User: The target is a chorismate mutase domain-containing protein from Streptococcus, possibly just one domain of it, and the binder is a 91-residue minibinder.

Target sequence: MGLETIRQDINAVDRQLIALLEKRMVLVDQVAAYKQIHDVPVLDQEREAEVLRSVSQQIRHKAFEPAILELFKTIMAVSRRYQTEQIAVGSNDDEAY

Starting binder: SSADEEEKRFYRRVAPQIQRRAERVARRLRRAIRERDPRAERFLRAAQQLLRLLEFVLRTLEELGIDMPDLRRFIRRLRREIEELERELRR

Here is the predicted structure of the unmutated complex.
Amino acid sequence: MGLETIRQDINAVDRQLIALLEKRMVLVDQVAAYKQIHDVPVLDQEREAEVLRSVSQQIRHKAFEPAILELFKTIMAVSRRYQTEQIAVGSNDDEAY
Amino acid sequence: SSADEEEKRFYRRVAPQIQRRAERVARRLRRAIRERDPRAERFLRAAQQLLRLLEFVLRTLEELGIDMPDLRRFIRRLRREIEELERELRR
């Protein structure tokens, strides 16, 4: 298998990943709008810890776990920043979805 | 093809959810302006965010070959309403 074939496979996977991330951000936008109206904080540390435990449990090839967990931590951190930027007033944090 | 169908189902499902949220937010914004509630600015931002989200959803559905005339009409009405409410807030 040549390098170009691997790159084509990665590109195909990346297209699916982008589509999933956009869908996730649509849901994050809805959460942000909800929190803005109801004065709910962006961060909930317990819920984010629960999400990471669930991600860890779902990873089948454990050699990938450190990388995938780091990606999910980043996804949630970026989602929180996005929600905070959409919300006009700083308040107690609540967890992003 | 299977990925396309799943994508169509997702955006078709979330569109009415976002519409209902936008309607609720617009009503709350109108009330907040009338009552001089300090949260009016936050409600305006939420309404604008939901409008942009609906525009994205419509564009995505159209790119997937799905015509959504009711959603398009709703977006046009919502845009006009938000613009009117923003002018009222700024008075």

What is the site like?

Advisor: It is mostly helical, running from the target's Ala19 to the loop residue Asp39 and taking in Glu85 and Gln86. Nonpolar residues such as Val26, Ala33 and Ile37 lie among polar ones such as Lys23, Asp29 and Gln30. All structures and binding effects here are computed, not measured. The starting binder has no reliably predicted position on the target.

User: Is predicted binding better after mutating the binder's glutamine 17 to asparagine and phenylalanine 56 to histidine?

Advisor: Not better; about the same. Neither version docks convincingly, so there are no contacts to compare. The starting design remains the current lead.

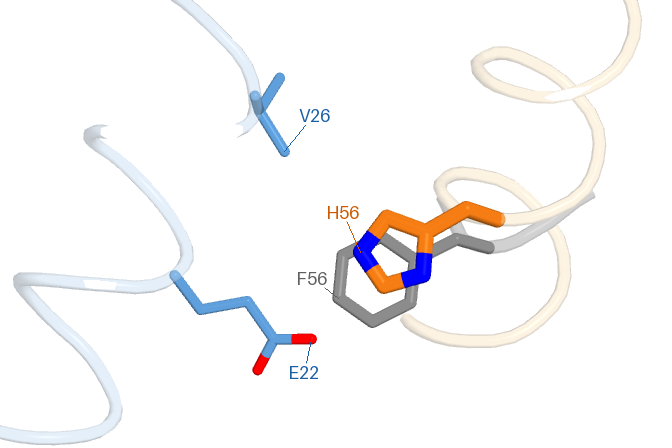
Phenylalanine 56 to histidine near target Glu22 and Val26, with the old side chain gray, the new one orange and target residues blue. Each close-up shows one of several predicted models, with close polar atoms joined by dashes; a bond that most other predictions lack is treated as absent in the text.

User: In the model, does arginine 24 to glutamate tighten or loosen the complex?

Advisor: It tightens the modelled complex greatly, and this candidate becomes the current lead. A defined pose appears, although Glu24, on helix 1, only grazes the target's Ile37 and His38. Such light contact explains little; the charge reversal may ease repulsion among that helix's many arginines.

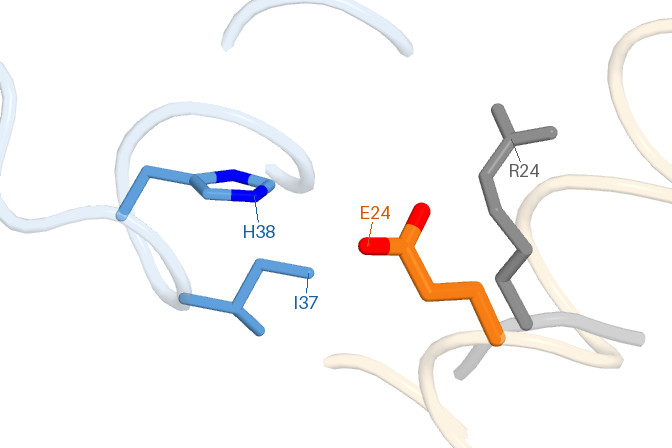
Arginine 24 to glutamate, with target Ile37 and His38.

User: Evaluate glutamine 17 to arginine: better binder, worse, or equivalent?

Advisor: Worse, by prediction. Gln17, on helix 1, only brushes the target's Gln30, yet with arginine the pose becomes uncertain. That faint contact doesn't account for the drop.

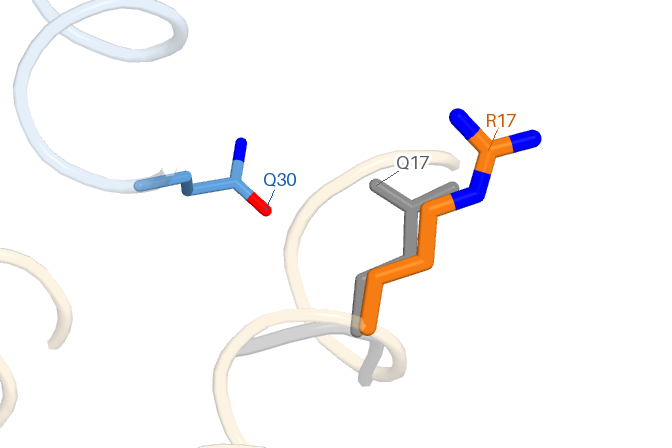
Glutamine 17 to arginine, with target Gln30.

User: Is the candidate with tyrosine 11 to glutamate and arginine 42 to lysine a weaker or stronger partner?

Advisor: Much weaker, the model suggests, with no dependable pose. In the lead, Tyr11 rests against the target's Lys23. Arg42, on helix 2, forms salt bridges with target Asp39 and Asp94 and hydrogen-bonds to the Gln36 backbone. Lysine keeps the charge but lacks arginine's branched array of hydrogen-bond donors; still, either mutation could be responsible.

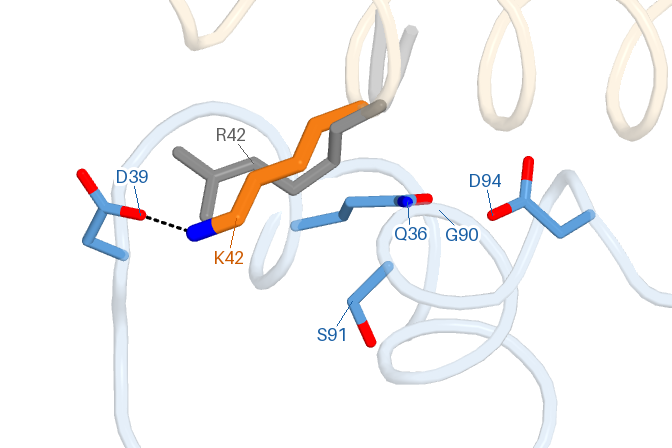
Arginine 42 to lysine, with target Gln36, Asp39, Gly90, Ser91 and Asp94.

User: Could you tell me whether isoleucine 18 to phenylalanine improves affinity?

Advisor: No, predicted affinity drops sharply. Ile18, on helix 1, sits against the target's Gln30, and with phenylalanine the binder no longer settles in place. The ring is probably too bulky for that spot.

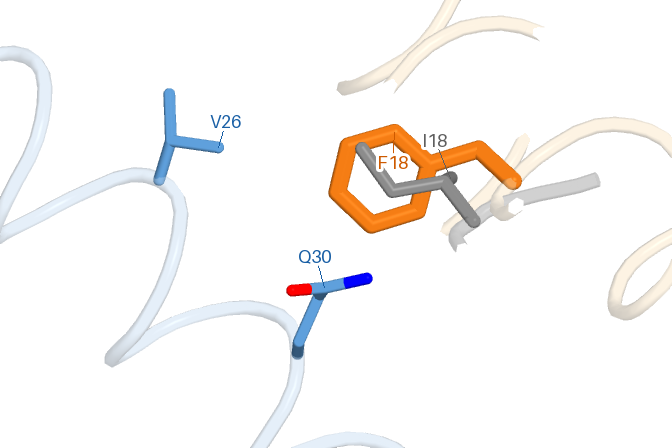
Isoleucine 18 to phenylalanine, with target Val26 and Gln30.

User: Is binding better after glutamine 49 to proline and leucine 53 to valine, or not?

Advisor: It is predicted to be worse. On helix 2, Gln49 hydrogen-bonds to the side chain and backbone of the target's Asp29, whereas proline scarcely reaches it and tends to disrupt helices. The shorter Val53 keeps leucine's contact with target Val26 but loses Asp29. Both mutations plausibly contribute.

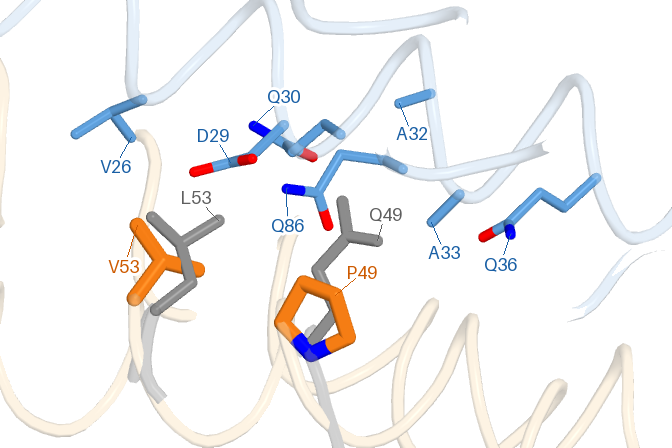
Glutamine 49 to proline and leucine 53 to valine, with target Val26, Asp29, Ala33 and Gln86.

User: Do arginine 42 to histidine and leucine 53 to alanine tighten or loosen the complex?

Advisor: They loosen the modelled complex greatly, leaving no trustworthy pose. Histidine is short and mostly neutral, a poor replacement for Arg42's salt bridges, while alanine lacks Leu53's reach toward the target's Val26 and Asp29. The two effects can't be separated.

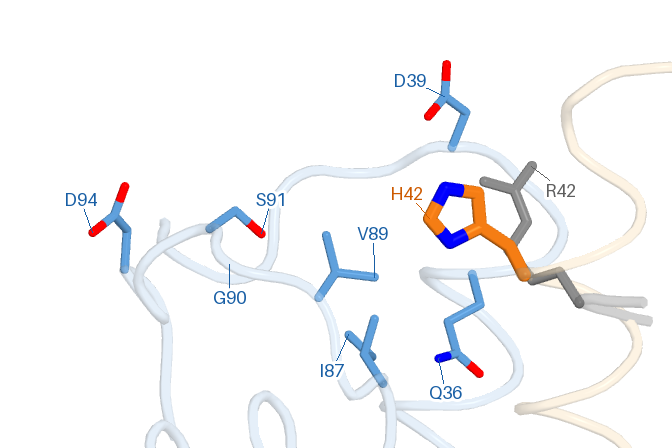
Arginine 42 to histidine, with target Gln36, Asp39, Gly90 and Asp94.

User: How does glutamate 24 to glutamine rate: better, worse, or equivalent?

Advisor: A worse binder in the model. Gln24 gives up the light touch on the target's Ile37 and His38, and the binder's Arg45 loses contact with target Val89. Since glutamine is nearly glutamate's shape, the negative charge seems to be what matters.

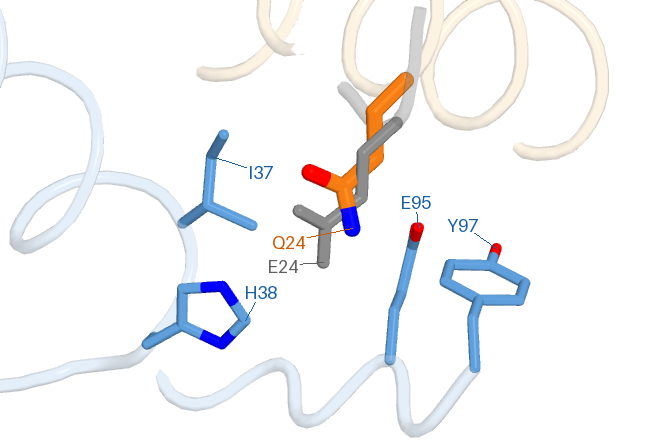
Glutamate 24 to glutamine, with target Ile37, His38, Glu95 and Tyr97.

User: Do glutamate 7 to lysine and phenylalanine 10 to glutamate make a weaker or stronger partner?

Advisor: Far weaker, the prediction says, and the pose becomes unreliable. Early in helix 1, Phe10 covers the target's Lys23, Val26 and Leu27, a largely greasy surface ill suited to glutamate. Glu7 lies lightly against target Ala19 and Lys23, where a lysine could be repelled. Either could explain the loss.

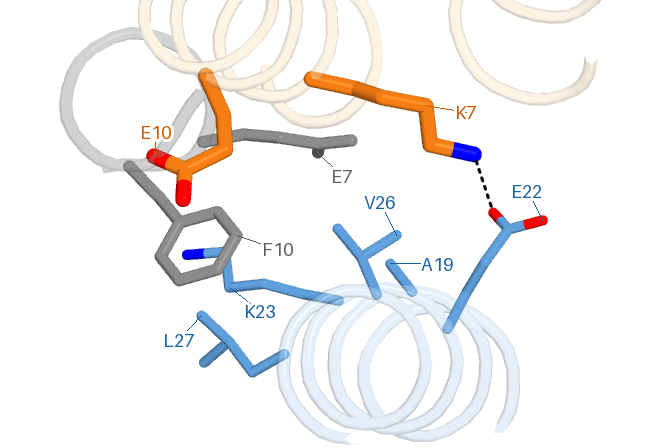
Phenylalanine 10 to glutamate and glutamate 7 to lysine, with target Ala19, Lys23, Val26 and Leu27.

User: Does affinity improve with glutamate 24 to leucine and phenylalanine 43 to serine?

Advisor: No, computed affinity falls. Leu24 makes no lasting target contact. On helix 2, Phe43's nonpolar contact with target Ile37 gives way to a serine hydrogen bond with Asn92. The pose shifts, bringing new polar contacts to target Asp29 and Gln30, but the binder's Ile18 leaves Gln30 and its Val25 leaves Ile37. The polar gains apparently don't compensate.

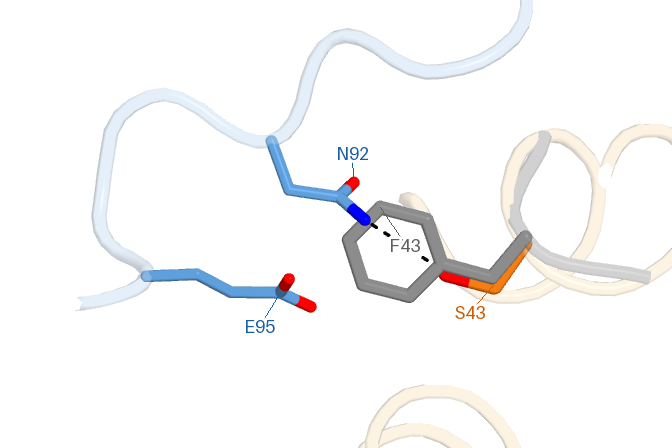
Phenylalanine 43 to serine, with target Asn92 and Glu95 and the old binder laid onto the new pose.

User: Is binding better after valine 14 to glutamine and valine 25 to alanine?

Advisor: Better, yes, as predicted, and this pair joins Glu24 in the current lead. On helix 1, Val14 only skims the target's Val26, Leu27 and Gln30, whereas glutamine can pair with the Gln30 amide and does hydrogen-bond to it. The binder's Arg21 also gains a bond to Gln30, though its Arg28 loses one to His38. Ala25 still touches target Ile37. The Gln30 bonds are a plausible cause, but neither mutation is tested alone.

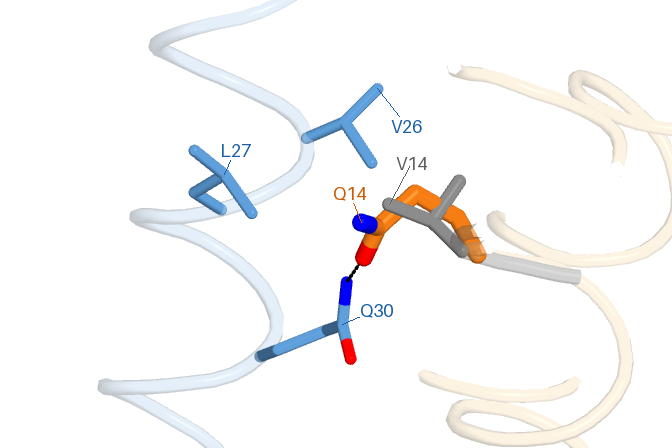
Valine 14 to glutamine, with target Val26, Leu27 and Gln30.

User: Do glutamine 14 to phenylalanine and arginine 42 to leucine tighten or loosen the complex?

Advisor: They loosen it greatly in the model, and no clear pose survives. Phenylalanine cannot make Gln14's hydrogen bond to the target's Gln30, and leucine cannot make Arg42's salt bridge to Asp39. Either loss may suffice.

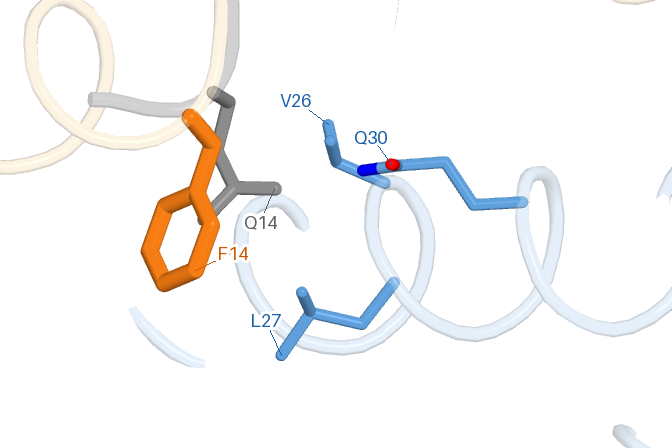
Glutamine 14 to phenylalanine, with target Val26, Leu27 and Gln30 and the variant laid onto the earlier design's pose.

User: Evaluate glutamine 17 to lysine with glutamine 49 to isoleucine: better, worse, or equivalent?

Advisor: A better predicted binder, and both mutations enter the current lead. Lys17, like glutamine, just brushes the target's Gln30. Ile49 gives up the hydrogen bonds to target Asp29 but lies against it and Gln86, and the binder's Leu53 now reaches Gln30. Snug nonpolar packing may be worth more here than hydrogen bonds that compete with water, though Lys17 could share the credit.

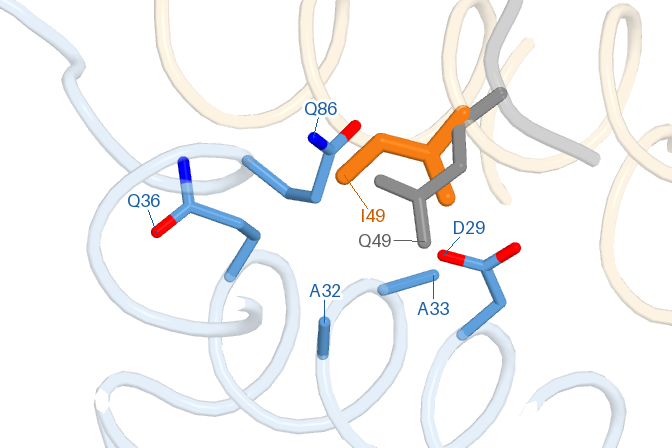
Glutamine 49 to isoleucine, with target Asp29, Ala33, Gln36 and Gln86.

User: Is the candidate with lysine 17 to methionine and alanine 25 to lysine weaker or stronger?

Advisor: Much weaker, going by the model, which cannot place it reliably. In the lead, Lys17 and Ala25 only graze the target's Gln30 and Ile37, respectively. A long, charged lysine may fit badly beside nonpolar Ile37, but Met17 can't be ruled out.

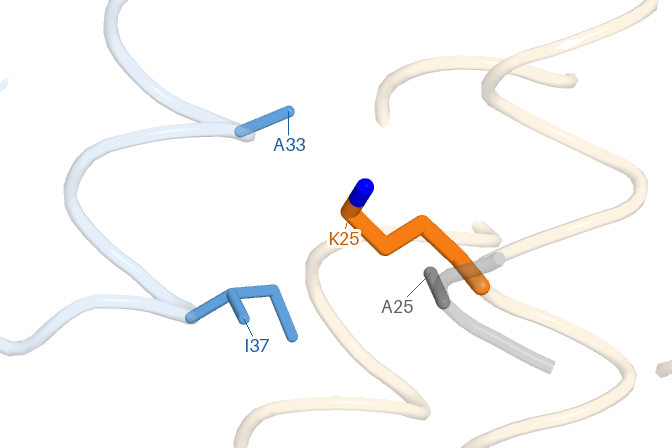
Alanine 25 to lysine, with target Ala33 and Ile37.

User: Could you say whether tyrosine 11 to threonine and glutamine 14 to asparagine improve affinity?

Advisor: No, predicted affinity drops steeply. Asn14 keeps the hydrogen bond to the target's Gln30, but Thr11 loses tyrosine's light contacts with Glu22, Lys23 and Val26. The binder's Glu7 also ends up near the like-charged target Glu22. Repulsion and lost cover may contribute, though they hardly explain so large a fall.

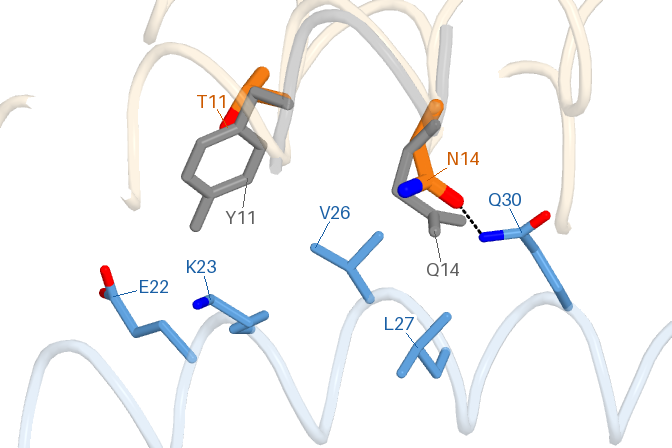
Glutamine 14 to asparagine and tyrosine 11 to threonine, with target Glu22, Lys23, Val26 and Gln30.

User: Is binding better after lysine 17 to tyrosine and glutamate 41 to isoleucine, or not?

Advisor: It's worse in the prediction. Tyr17 still only skims the target's Gln30, and the binder's Arg21 loses its hydrogen bond there. On helix 2, Ile41 touches target Gly90 and Asp93, where glutamate had no stable contact. That polar stretch probably offers a greasy side chain too little to offset the lost bond.

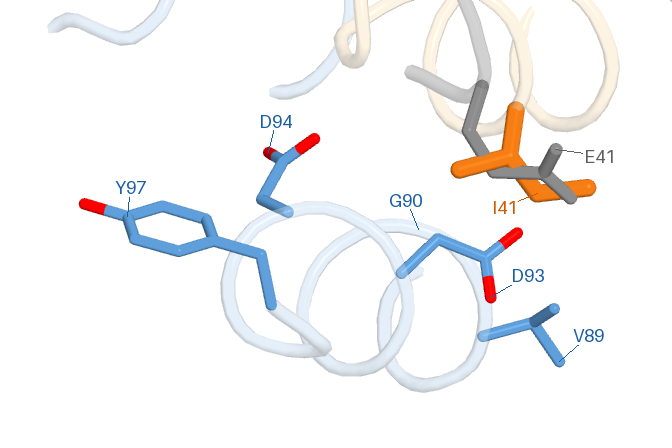
Glutamate 41 to isoleucine, with target Val89, Gly90, Asp93 and Asp94.

User: Do arginine 45 to valine and isoleucine 49 to arginine tighten or loosen the complex?

Advisor: They loosen the computed complex. Arg49 looks well connected, adding a salt bridge to the target's Asp29, a hydrogen bond to Gln36 and contact with Ala32 and Ala33. But Val45 trades arginine's hydrogen bond to the target's Gln86 backbone for a touch on Gly90. That loss, or the cost of partly burying Arg49's charge, may outweigh the gains.

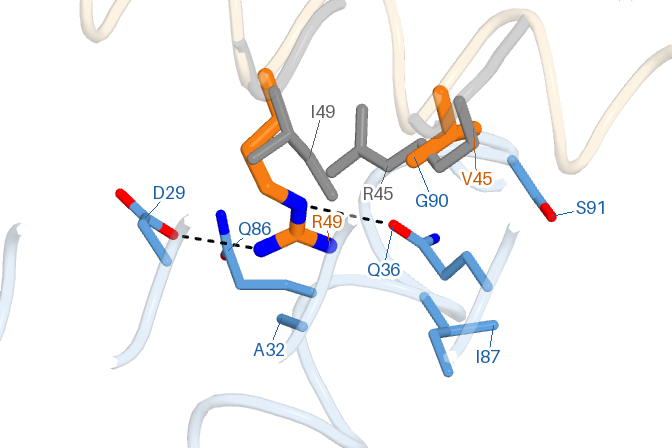
Isoleucine 49 to arginine and arginine 45 to valine, with target Asp29, Gln36, Gln86 and Gly90.

User: How about arginine 21 to glutamine with alanine 46 to lysine: better, worse, or equivalent?

Advisor: A far worse predicted binder, with no settled pose. Arg21 hydrogen-bonds to the target's Gln30, which the shorter glutamine may not reach. Ala46, on helix 2, nestles against target Ala33 and Ile37, where lysine probably has no room. Either may be the cause.

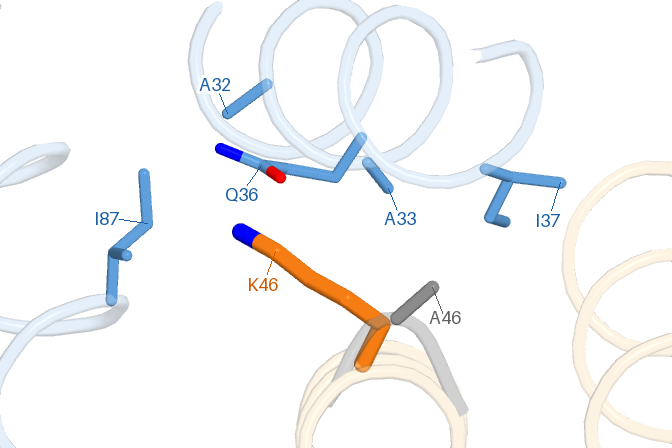
Alanine 46 to lysine, with target Ala32, Ala33, Gln36 and Ile37.

User: Which design is best overall?

Advisor: The one combining Gln14, Lys17, Glu24, Ala25 and Ile49. It is predicted to bind far better than the start, with a confidently modelled interface.

Final binder: SSADEEEKRFYRRQAPKIQRRAEEAARRLRRAIRERDPRAERFLRAAQILLRLLEFVLRTLEELGIDMPDLRRFIRRLRREIEELERELRR

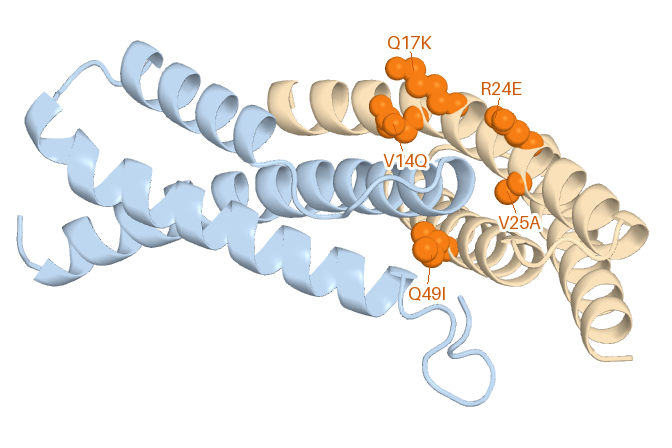
The whole final complex, with the target pale blue, the binder pale orange and side chains that differ from the start as orange spheres.

User: What does this target want from a binder?

Advisor: The predictions favor two helices that combine nonpolar packing with well-placed polar anchors. On binder helix 1, aromatic Phe10 covers the target's Lys23, Val26 and Leu27, and acidic Glu6 pairs with Lys23. The target's Gln30 takes hydrogen bonds from binder Gln14 and Arg21, with aliphatic Ile18 alongside. Binder position 24 does best with glutamate, despite little direct contact.

On binder helix 2, Arg42 pairs with target Asp39, and Arg45 bonds to the target's Gln86 backbone. Binder Phe43, little Ala46 and Leu50 cover target Ala33 and Ile37, while binder Ile49, Leu53 and Phe56 supply nonpolar bulk along the target's Asp29, Val26 and Glu22.

Single mutations argue against phenylalanine at binder position 18, arginine at 17, and arginine or glutamine at 24. Paired mutations argue, less firmly, against replacing the binder's Tyr11 or Arg42, shortening Leu53, or putting proline at 49, glutamate at 10 or lysine at 25 or 46.